Target, a late embryogenesis abundant protein from Zunongwangia (possibly a single domain of it): MLGGIAAGAAYYFGKDKVKGYSQALENLSFNLKSVNNISFDGLGGLSLKADVQIVNPSNLDLSIPGSMINIQQIEFFTKSGQLLGTANTNINNIAISAQGTKLLQNIPVQIPISQALGNISELLDIVGDSSNLNIATTIEIFGKQFTL

Starting minibinder, 76 residues: MTEDELFEFFEKNLSEEEVEKMEKIVNSGLNDEEKARAMLEMMGVKKENISDQRVAVMKFYLELIKIFLKKKEEAQ

Predicted starting complex, target first:
Amino acid sequence: MLGGIAAGAAYYFGKDKVKGYSQALENLSFNLKSVNNISFDGLGGLSLKADVQIVNPSNLDLSIPGSMINIQQIEFFTKSGQLLGTANTNINNIAISAQGTKLLQNIPVQIPISQALGNISELLDIVGDSSNLNIATTIEIFGKQFTL
Amino acid sequence: MTEDELFEFFEKNLSEEEVEKMEKIVNSGLNDEEKARAMLEMMGVKKENISDQRVAVMKFYLELIKIFLKKKEEAQ
């Protein structure tokens, strides 16, 4: 990941900025803040809306072309590492200032019936406290795709 | 997941005691909200921790249990 990030940053901004942008991306975090609007369609499965926070703790703005974030997919995992559900969404041109945060609200998440059923106790814990869920986010930045 | 796969999942994973407790809740005079809350308490969720979102998840689970119980009766 760091190699791909460094190459992308070098192409976009030149070598002088490579270390800074690599560190900025290495330290980006995506945190589940809340779950709401739970609904179901019989055997069609469970759906919900998630609020996800992006934190940029670096001293670099991610706010110019090439450095803005395009989200392709967010995967939601139980603490045991099982894939619970996915959000296949294209949220583009996300700009985050240095030391800033961005809240993405109402992201639709689909949970297949088999995953909901097999993990019902963990699902109950997650909707009560979102810290019980791990996420993996696939983004596009610097013209390249990364999973953080 | 098919109804047959759902039936086999519950047959394998629920004890007779658990099925009996769930059947009493499903066949009670309670509304779906009250049934979902009773299911949460049976699963060990304290009353003060029963949120609207947990009730929504349990309403989903309750619908699956209804399917299971109907198929269990038909298997006689």
């Amino acid at each position: 990941m760091l190699g791909g990030i460094a190459a992308g940053a070098a192409y976009y901004f030149g070598k002088d900025k490579v270390k800074g942008y690599s560190q900025a991306l290495e330290n980006l975090s995506f945190n589940l803040k809340s779950v709401n609007n739970i609904s179901f369609d019989g055997l069609g499965g469970l759906s919900l809306k998630a609020d996800v926070q992006i934190v940029n703790p670096s001293n670099l703005d991610l706010s110019i072309p090439g450095s803005m974030i395009n989200i392709q997919q967010i995967e939601f995992f139980t603490k045991s590492g099982q894939l619970l559900g996915t959000a296949n969404t294209n949220i583009n041109n996300i700009a985050i200032s240095a030391q800033g945060t961005k809240l993405l609200q109402n992201i639709p998440v689909q949970i297949p019936i088999s995953q909901a059923l097999g993990n019902i106790s963990e699902l109950l814990d997650i909707v009560g406290d979102s810290s019980n869920l791990n996420i993996a986010t696939t983004i596009e930045i610097f013209g390249k795709q990364f999973t953080l | 997941m098919t109804e047959d796969e759902l039936f086999e999942f519950f047959e394998k994973n629920l004890s007779e005691e658990e099925v009996e407790k769930m059947e009493k809740i499903v066949n009670s005079g309670l509304n779906d909200e009250e049934k979902a809350r009773a299911m949460l308490e049976m699963m060990g969720v304290k009353k003060e921790n029963i949120s609207d979102q947990r009730v929504a998840v349990m309403k989903f689970y309750l619908e699956l249990i209804k399917i299971f119980l109907k198929k269990k009766e038909e298997a006689q």

The site was largely hydrophobic. On the target it comprised a helical stretch from Ile113 to Gly128, together with strand and loop residues from Val35 to Leu46. The binder met it mainly with its fourth helix, with further contacts from its N-terminus and its first and third helices. All structures and outcomes here were computed, and none was measured. Each candidate was compared with the parent sequence, the best design up to that point.

## Candidate 1: position 60

The change was arginine in place of binder Phe60, a fourth-helix residue lying against target Phe40, Leu46, Ile113 and Ala116. The predicted verdict was strongly destabilizing for binding. The binder could no longer be placed reliably, probably because a charged group suited this nonpolar cluster poorly.

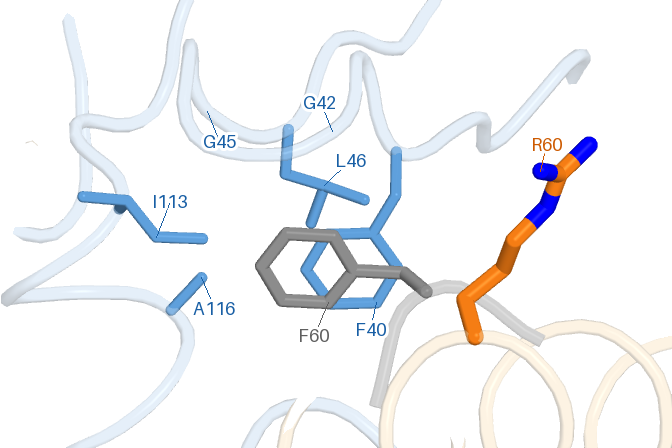
Arginine in place of Phe60 near target Phe40, Leu46, Ile113 and Ala116, with the old side chain gray, the new one orange and target residues blue. The close-ups each come from a single predicted structure, whose polar contacts are dashed; the text counts only contacts that most of the models share.

## Candidate 2: position 6

Binder Leu6, in the first helix, only grazed target Leu43 and Leu117. With tyrosine in its place, predicted binding dropped sharply. No dependable binding arrangement emerged. Such slight contacts did not explain this, though the larger ring may have disturbed the binder's own packing.

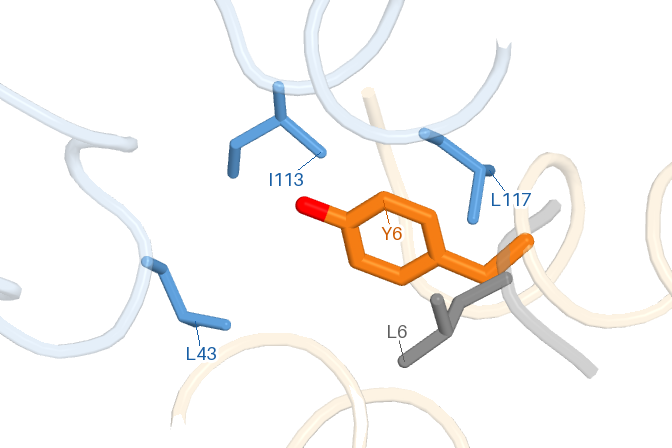
Tyrosine in place of Leu6, with target Leu43, Ile113 and Leu117.

## Candidate 3: position 54

Binder Arg54, in the fourth helix, rested against target Leu124 and hydrogen-bonded to its backbone. Asparagine in its place appeared to impair predicted binding. The hydrogen bond survived but the packing did not, and binder Ile67 lost target Leu43. Asparagine was probably too short to cover Leu124.

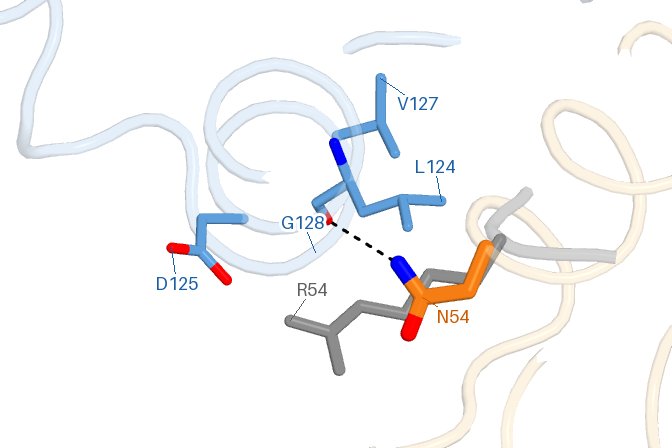
Asparagine in place of Arg54, with target Leu124, Asp125, Val127 and Gly128.

## Candidate 4: position 3

The change was methionine in place of binder Glu3, which touched target Leu43 from the first helix. The predicted verdict was destabilizing. Methionine kept that contact, but binder Glu63 lost target Phe40 and binder Ile67 lost target Leu43, suggesting a small shift along this edge.

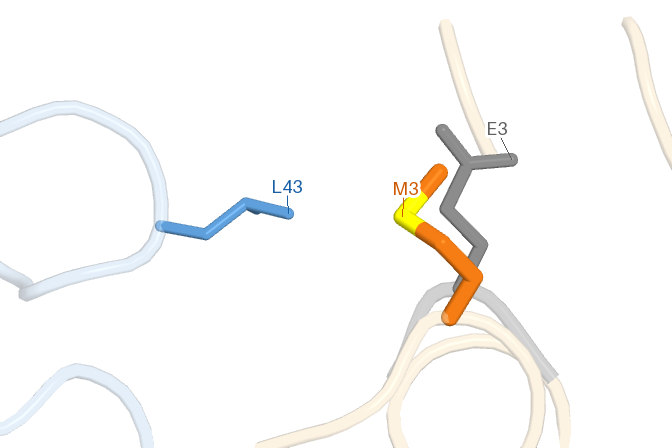
Methionine in place of Glu3, beside target Leu43.

## Candidate 5: position 10

Binder Phe10, in the first helix, leaned on target Leu117. Given methionine in its place, predicted binding stayed level, and the parent was kept. Methionine also reached Leu117 while nearby contacts shuffled, so a ring seemed unnecessary.

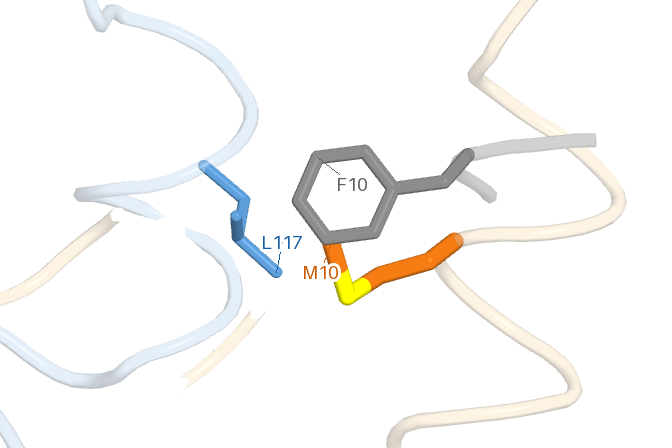
Methionine in place of Phe10, beside target Leu117.

## Candidate 6: position 53

Binder Gln53, in the fourth helix, touched target Asn36, Ile38 and Val127. Arginine in its place appeared to weaken modelled binding. It lost Asn36 but hydrogen-bonded to the backbone of target Val35. That bond apparently did not compensate for a longer, charged side chain.

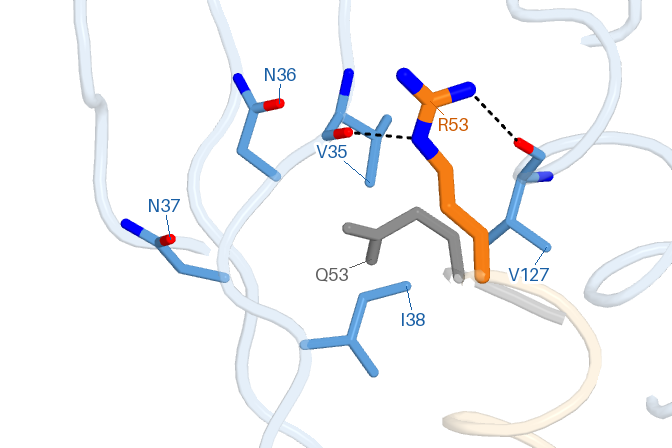
Arginine in place of Gln53, with target Val35, Asn36, Ile38 and Val127.

## Candidate 7: position 61

The change was serine in place of binder Tyr61, whose ring lay on target Leu117 and Ile120 from the fourth helix. The predicted verdict was strongly destabilizing. The complex became uncertain, probably because a small polar residue left those hydrophobic side chains uncovered.

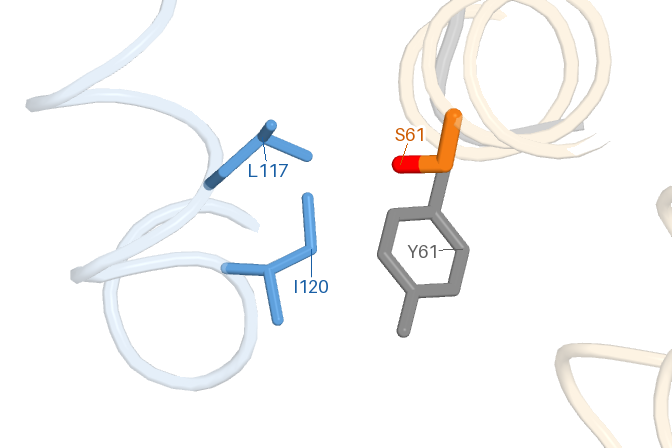
Serine in place of Tyr61, with target Leu117 and Ile120.

## Candidate 8: position 10

With alanine in place of binder Phe10, the neighbor of target Leu117, predicted binding held level and the parent stayed. Alanine made no lasting target contact, while binder Tyr61 gained packing and a backbone hydrogen bond with target Ala116. Phe10's contact appeared dispensable.

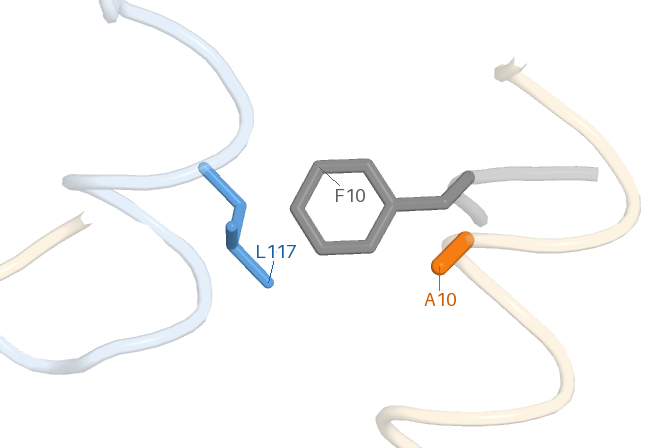
Alanine in place of Phe10, near target Leu117.

## Candidate 9: position 53

Leucine in place of binder Gln53, which touched target Asn36, Ile38 and Val127, appeared to impair predicted binding. Leucine retained Ile38 and Val127 but lost Asn36. A wholly nonpolar side chain may have been a poor match for the backbone groups nearby.

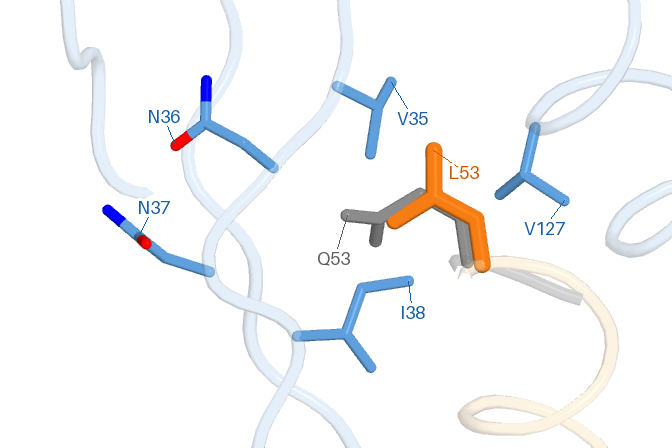
Leucine in place of Gln53, with target Val35, Asn36, Ile38 and Val127.

## Candidate 10: position 1

The change was arginine in place of binder Met1, the N-terminal residue lying across target Ile113, Ser114 and Leu117. The predicted verdict was destabilizing. Arginine held no persistent target contact, suggesting that this patch preferred methionine's nonpolar chain.

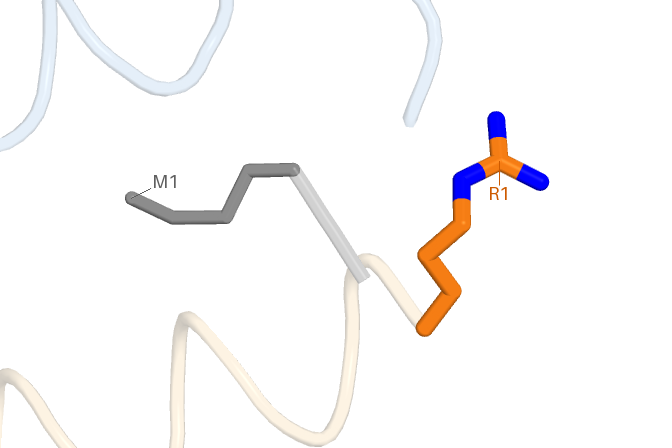
Arginine in place of Met1, with the old binder overlaid on the new pose and no target residue near enough to draw.

## Candidate 11: position 59

Binder Lys59, in the fourth helix, touched target Phe40. Given leucine in its place, predicted binding rose, and this candidate became the parent sequence. Leucine touched the same ring, so the contacts alone did not explain the gain. Removing a charge beside Phe40, or steadying the helix, may have helped.

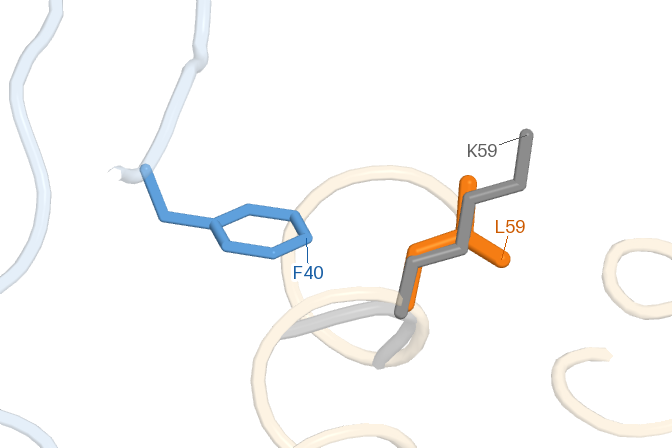
Leucine in place of Lys59, beside target Phe40.

## Candidate 12: position 54

On the Leu59 parent, glutamine in place of binder Arg54, which packed and hydrogen-bonded with target Leu124, appeared to impair predicted binding. Glutamine kept both interactions and added target Val127, while binder Phe60 lost target Gly45. These small changes offered no clear explanation.

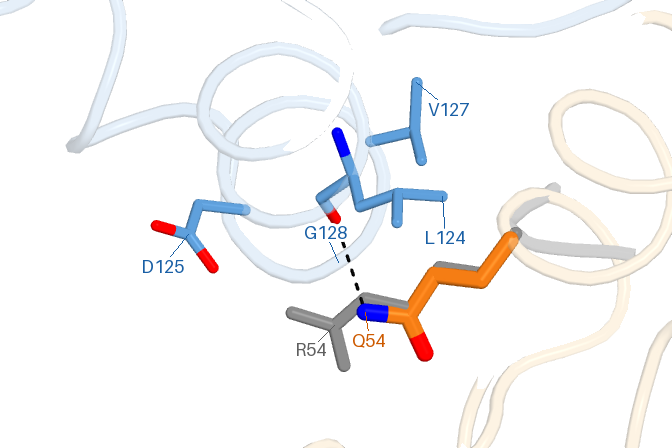
Glutamine in place of Arg54, with target Leu124, Asp125, Val127 and Gly128.

## Candidate 13: position 63

The change was glutamine in place of binder Glu63, another fourth-helix neighbor of target Phe40. The predicted verdict was destabilizing. The contact persisted, leaving the cause unclear, although the negative charge may have mattered.

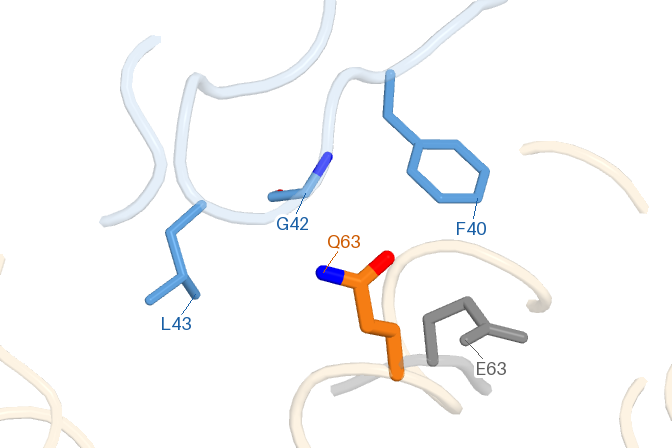
Glutamine in place of Glu63, with target Phe40, Gly42 and Leu43.

## Candidate 14: position 53

In this parent, binder Gln53 touched target Ile38 and Val127. With asparagine in its place, predicted binding rose, and the new parent carried both Asn53 and Leu59. Asparagine kept the packing and hydrogen-bonded to the backbones of target Val35 and Val127. Its shorter amide seemed to fit between strand and helix, bridging them as neither arginine nor leucine had on the earlier parent.

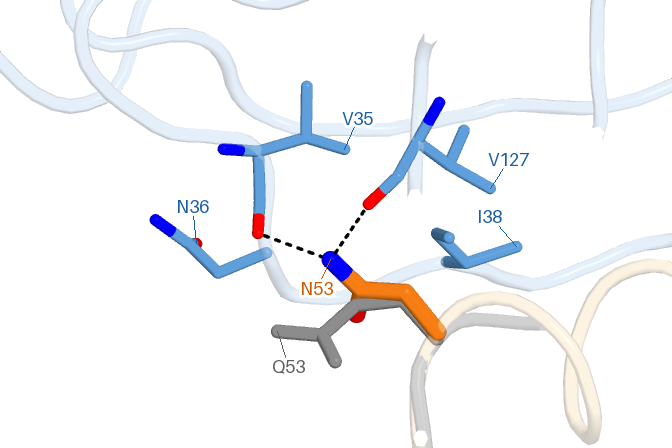
Asparagine in place of Gln53, with target Val35, Asn36, Ile38 and Val127.

## Candidate 15: position 54

Binder Arg54 still packed and hydrogen-bonded with target Leu124. Glutamine in its place, now beside Asn53, appeared to have little effect on predicted binding and was not adopted. It kept both interactions and reached target Gly128, but binder Asn53 lost its bond to target Val127. The substitution's cost thus seemed to depend on its neighbor.

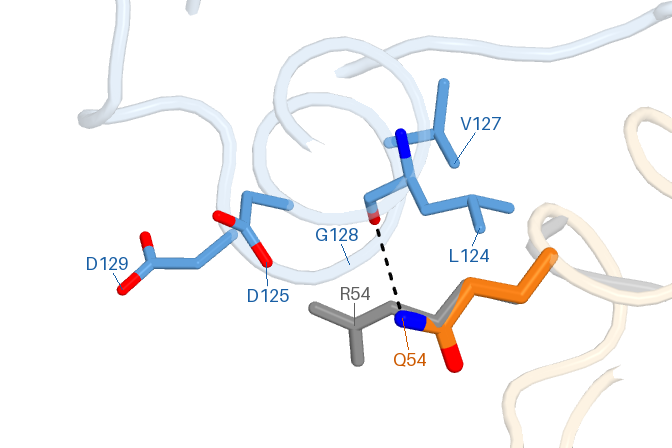
Glutamine in place of Arg54, with target Leu124, Asp125, Val127, Gly128 and Asp129.

## Candidate 16: position 64

The change was lysine in place of binder Leu64, which met target Ile113 and Leu117 from the fourth helix. The predicted verdict was neutral, and leucine stayed. Lysine kept both contacts and hydrogen-bonded to the backbone of target Gly44. Its hydrocarbon stem probably stood in for leucine while its amine found a polar partner.

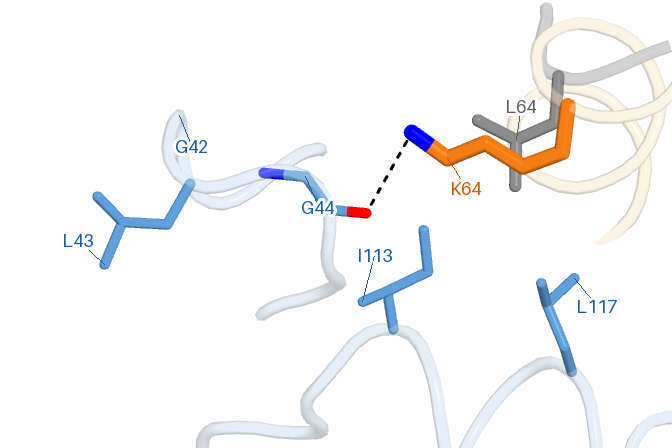
Lysine in place of Leu64, with target Leu43, Gly44, Ile113 and Leu117.

## Candidate 17: position 45

Binder Val45, in a loop, had no consistent contact with the target. Given isoleucine in its place, predicted binding stayed level, and the parent was retained. Isoleucine reached target Leu124, perhaps adding little because several binder residues already covered it.

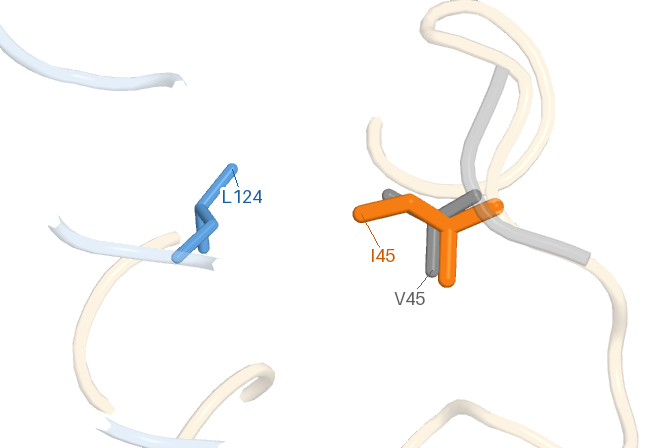
Isoleucine in place of Val45, beside target Leu124.

## Candidate 18: position 9

Tryptophan in place of binder Phe9, which touched target Leu117 from the first helix, appeared to leave modelled binding about the same and was not kept. The larger ring still met Leu117, but binder Tyr61 lost target Ile120, so the extra bulk seemed to bring no net benefit.

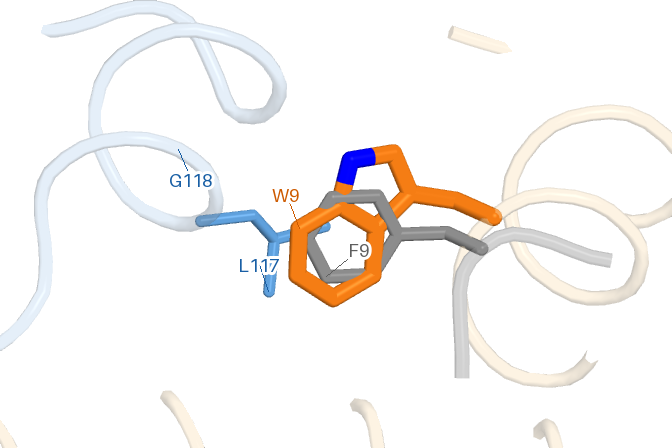
Tryptophan in place of Phe9, with target Leu117 and Gly118.

## The best design

The best design was candidate 14, with leucine in place of Lys59 and asparagine in place of Gln53. It was predicted to bind far better than the starting design, with a confidently modelled interface. Leu59 itself made no steady target contact in this complex, so its contribution may have been indirect.

Final sequence: MTEDELFEFFEKNLSEEEVEKMEKIVNSGLNDEEKARAMLEMMGVKKENISDNRVAVMLFYLELIKIFLKKKEEAQ

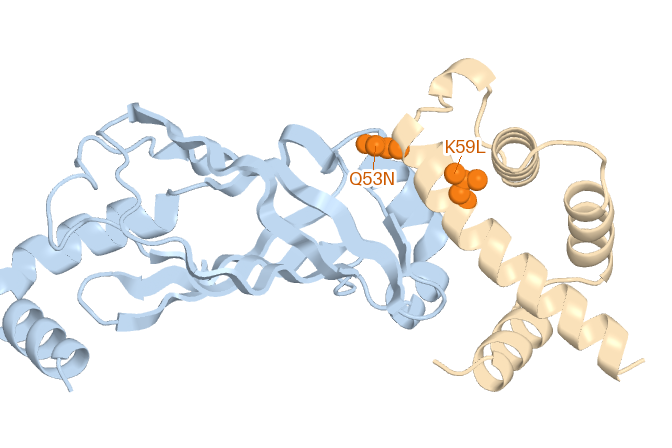
The whole final complex, with the target pale blue, the binder pale orange and the side chains that differ from the start as orange spheres.

## What this target wanted

The predictions favored a hydrophobic face on the binder's fourth helix. Phe60 sat among target Phe40, Leu46, Ile113 and Ala116, and Tyr61 covered target Leu117 and Ile120. Binder Val57, never varied, joined target Ile38 to Leu123, Leu124 and Val127. Around this core, the models preferred a short amide at binder position 53 to bridge two backbone segments, and a side chain at 54 long enough to cover target Leu124 while bonding to its backbone, with arginine the most dependable. They also favored leucine over lysine at 59, glutamate at 3 and 63, and nonpolar methionine at 1.

The largest predicted losses came from a charge at binder position 60, a small polar residue at 61 and a bulky ring at 6. Positions 9, 10, 45 and 64 tolerated the substitutions tried without gaining from them, and an added contact or hydrogen bond did not by itself improve predicted binding.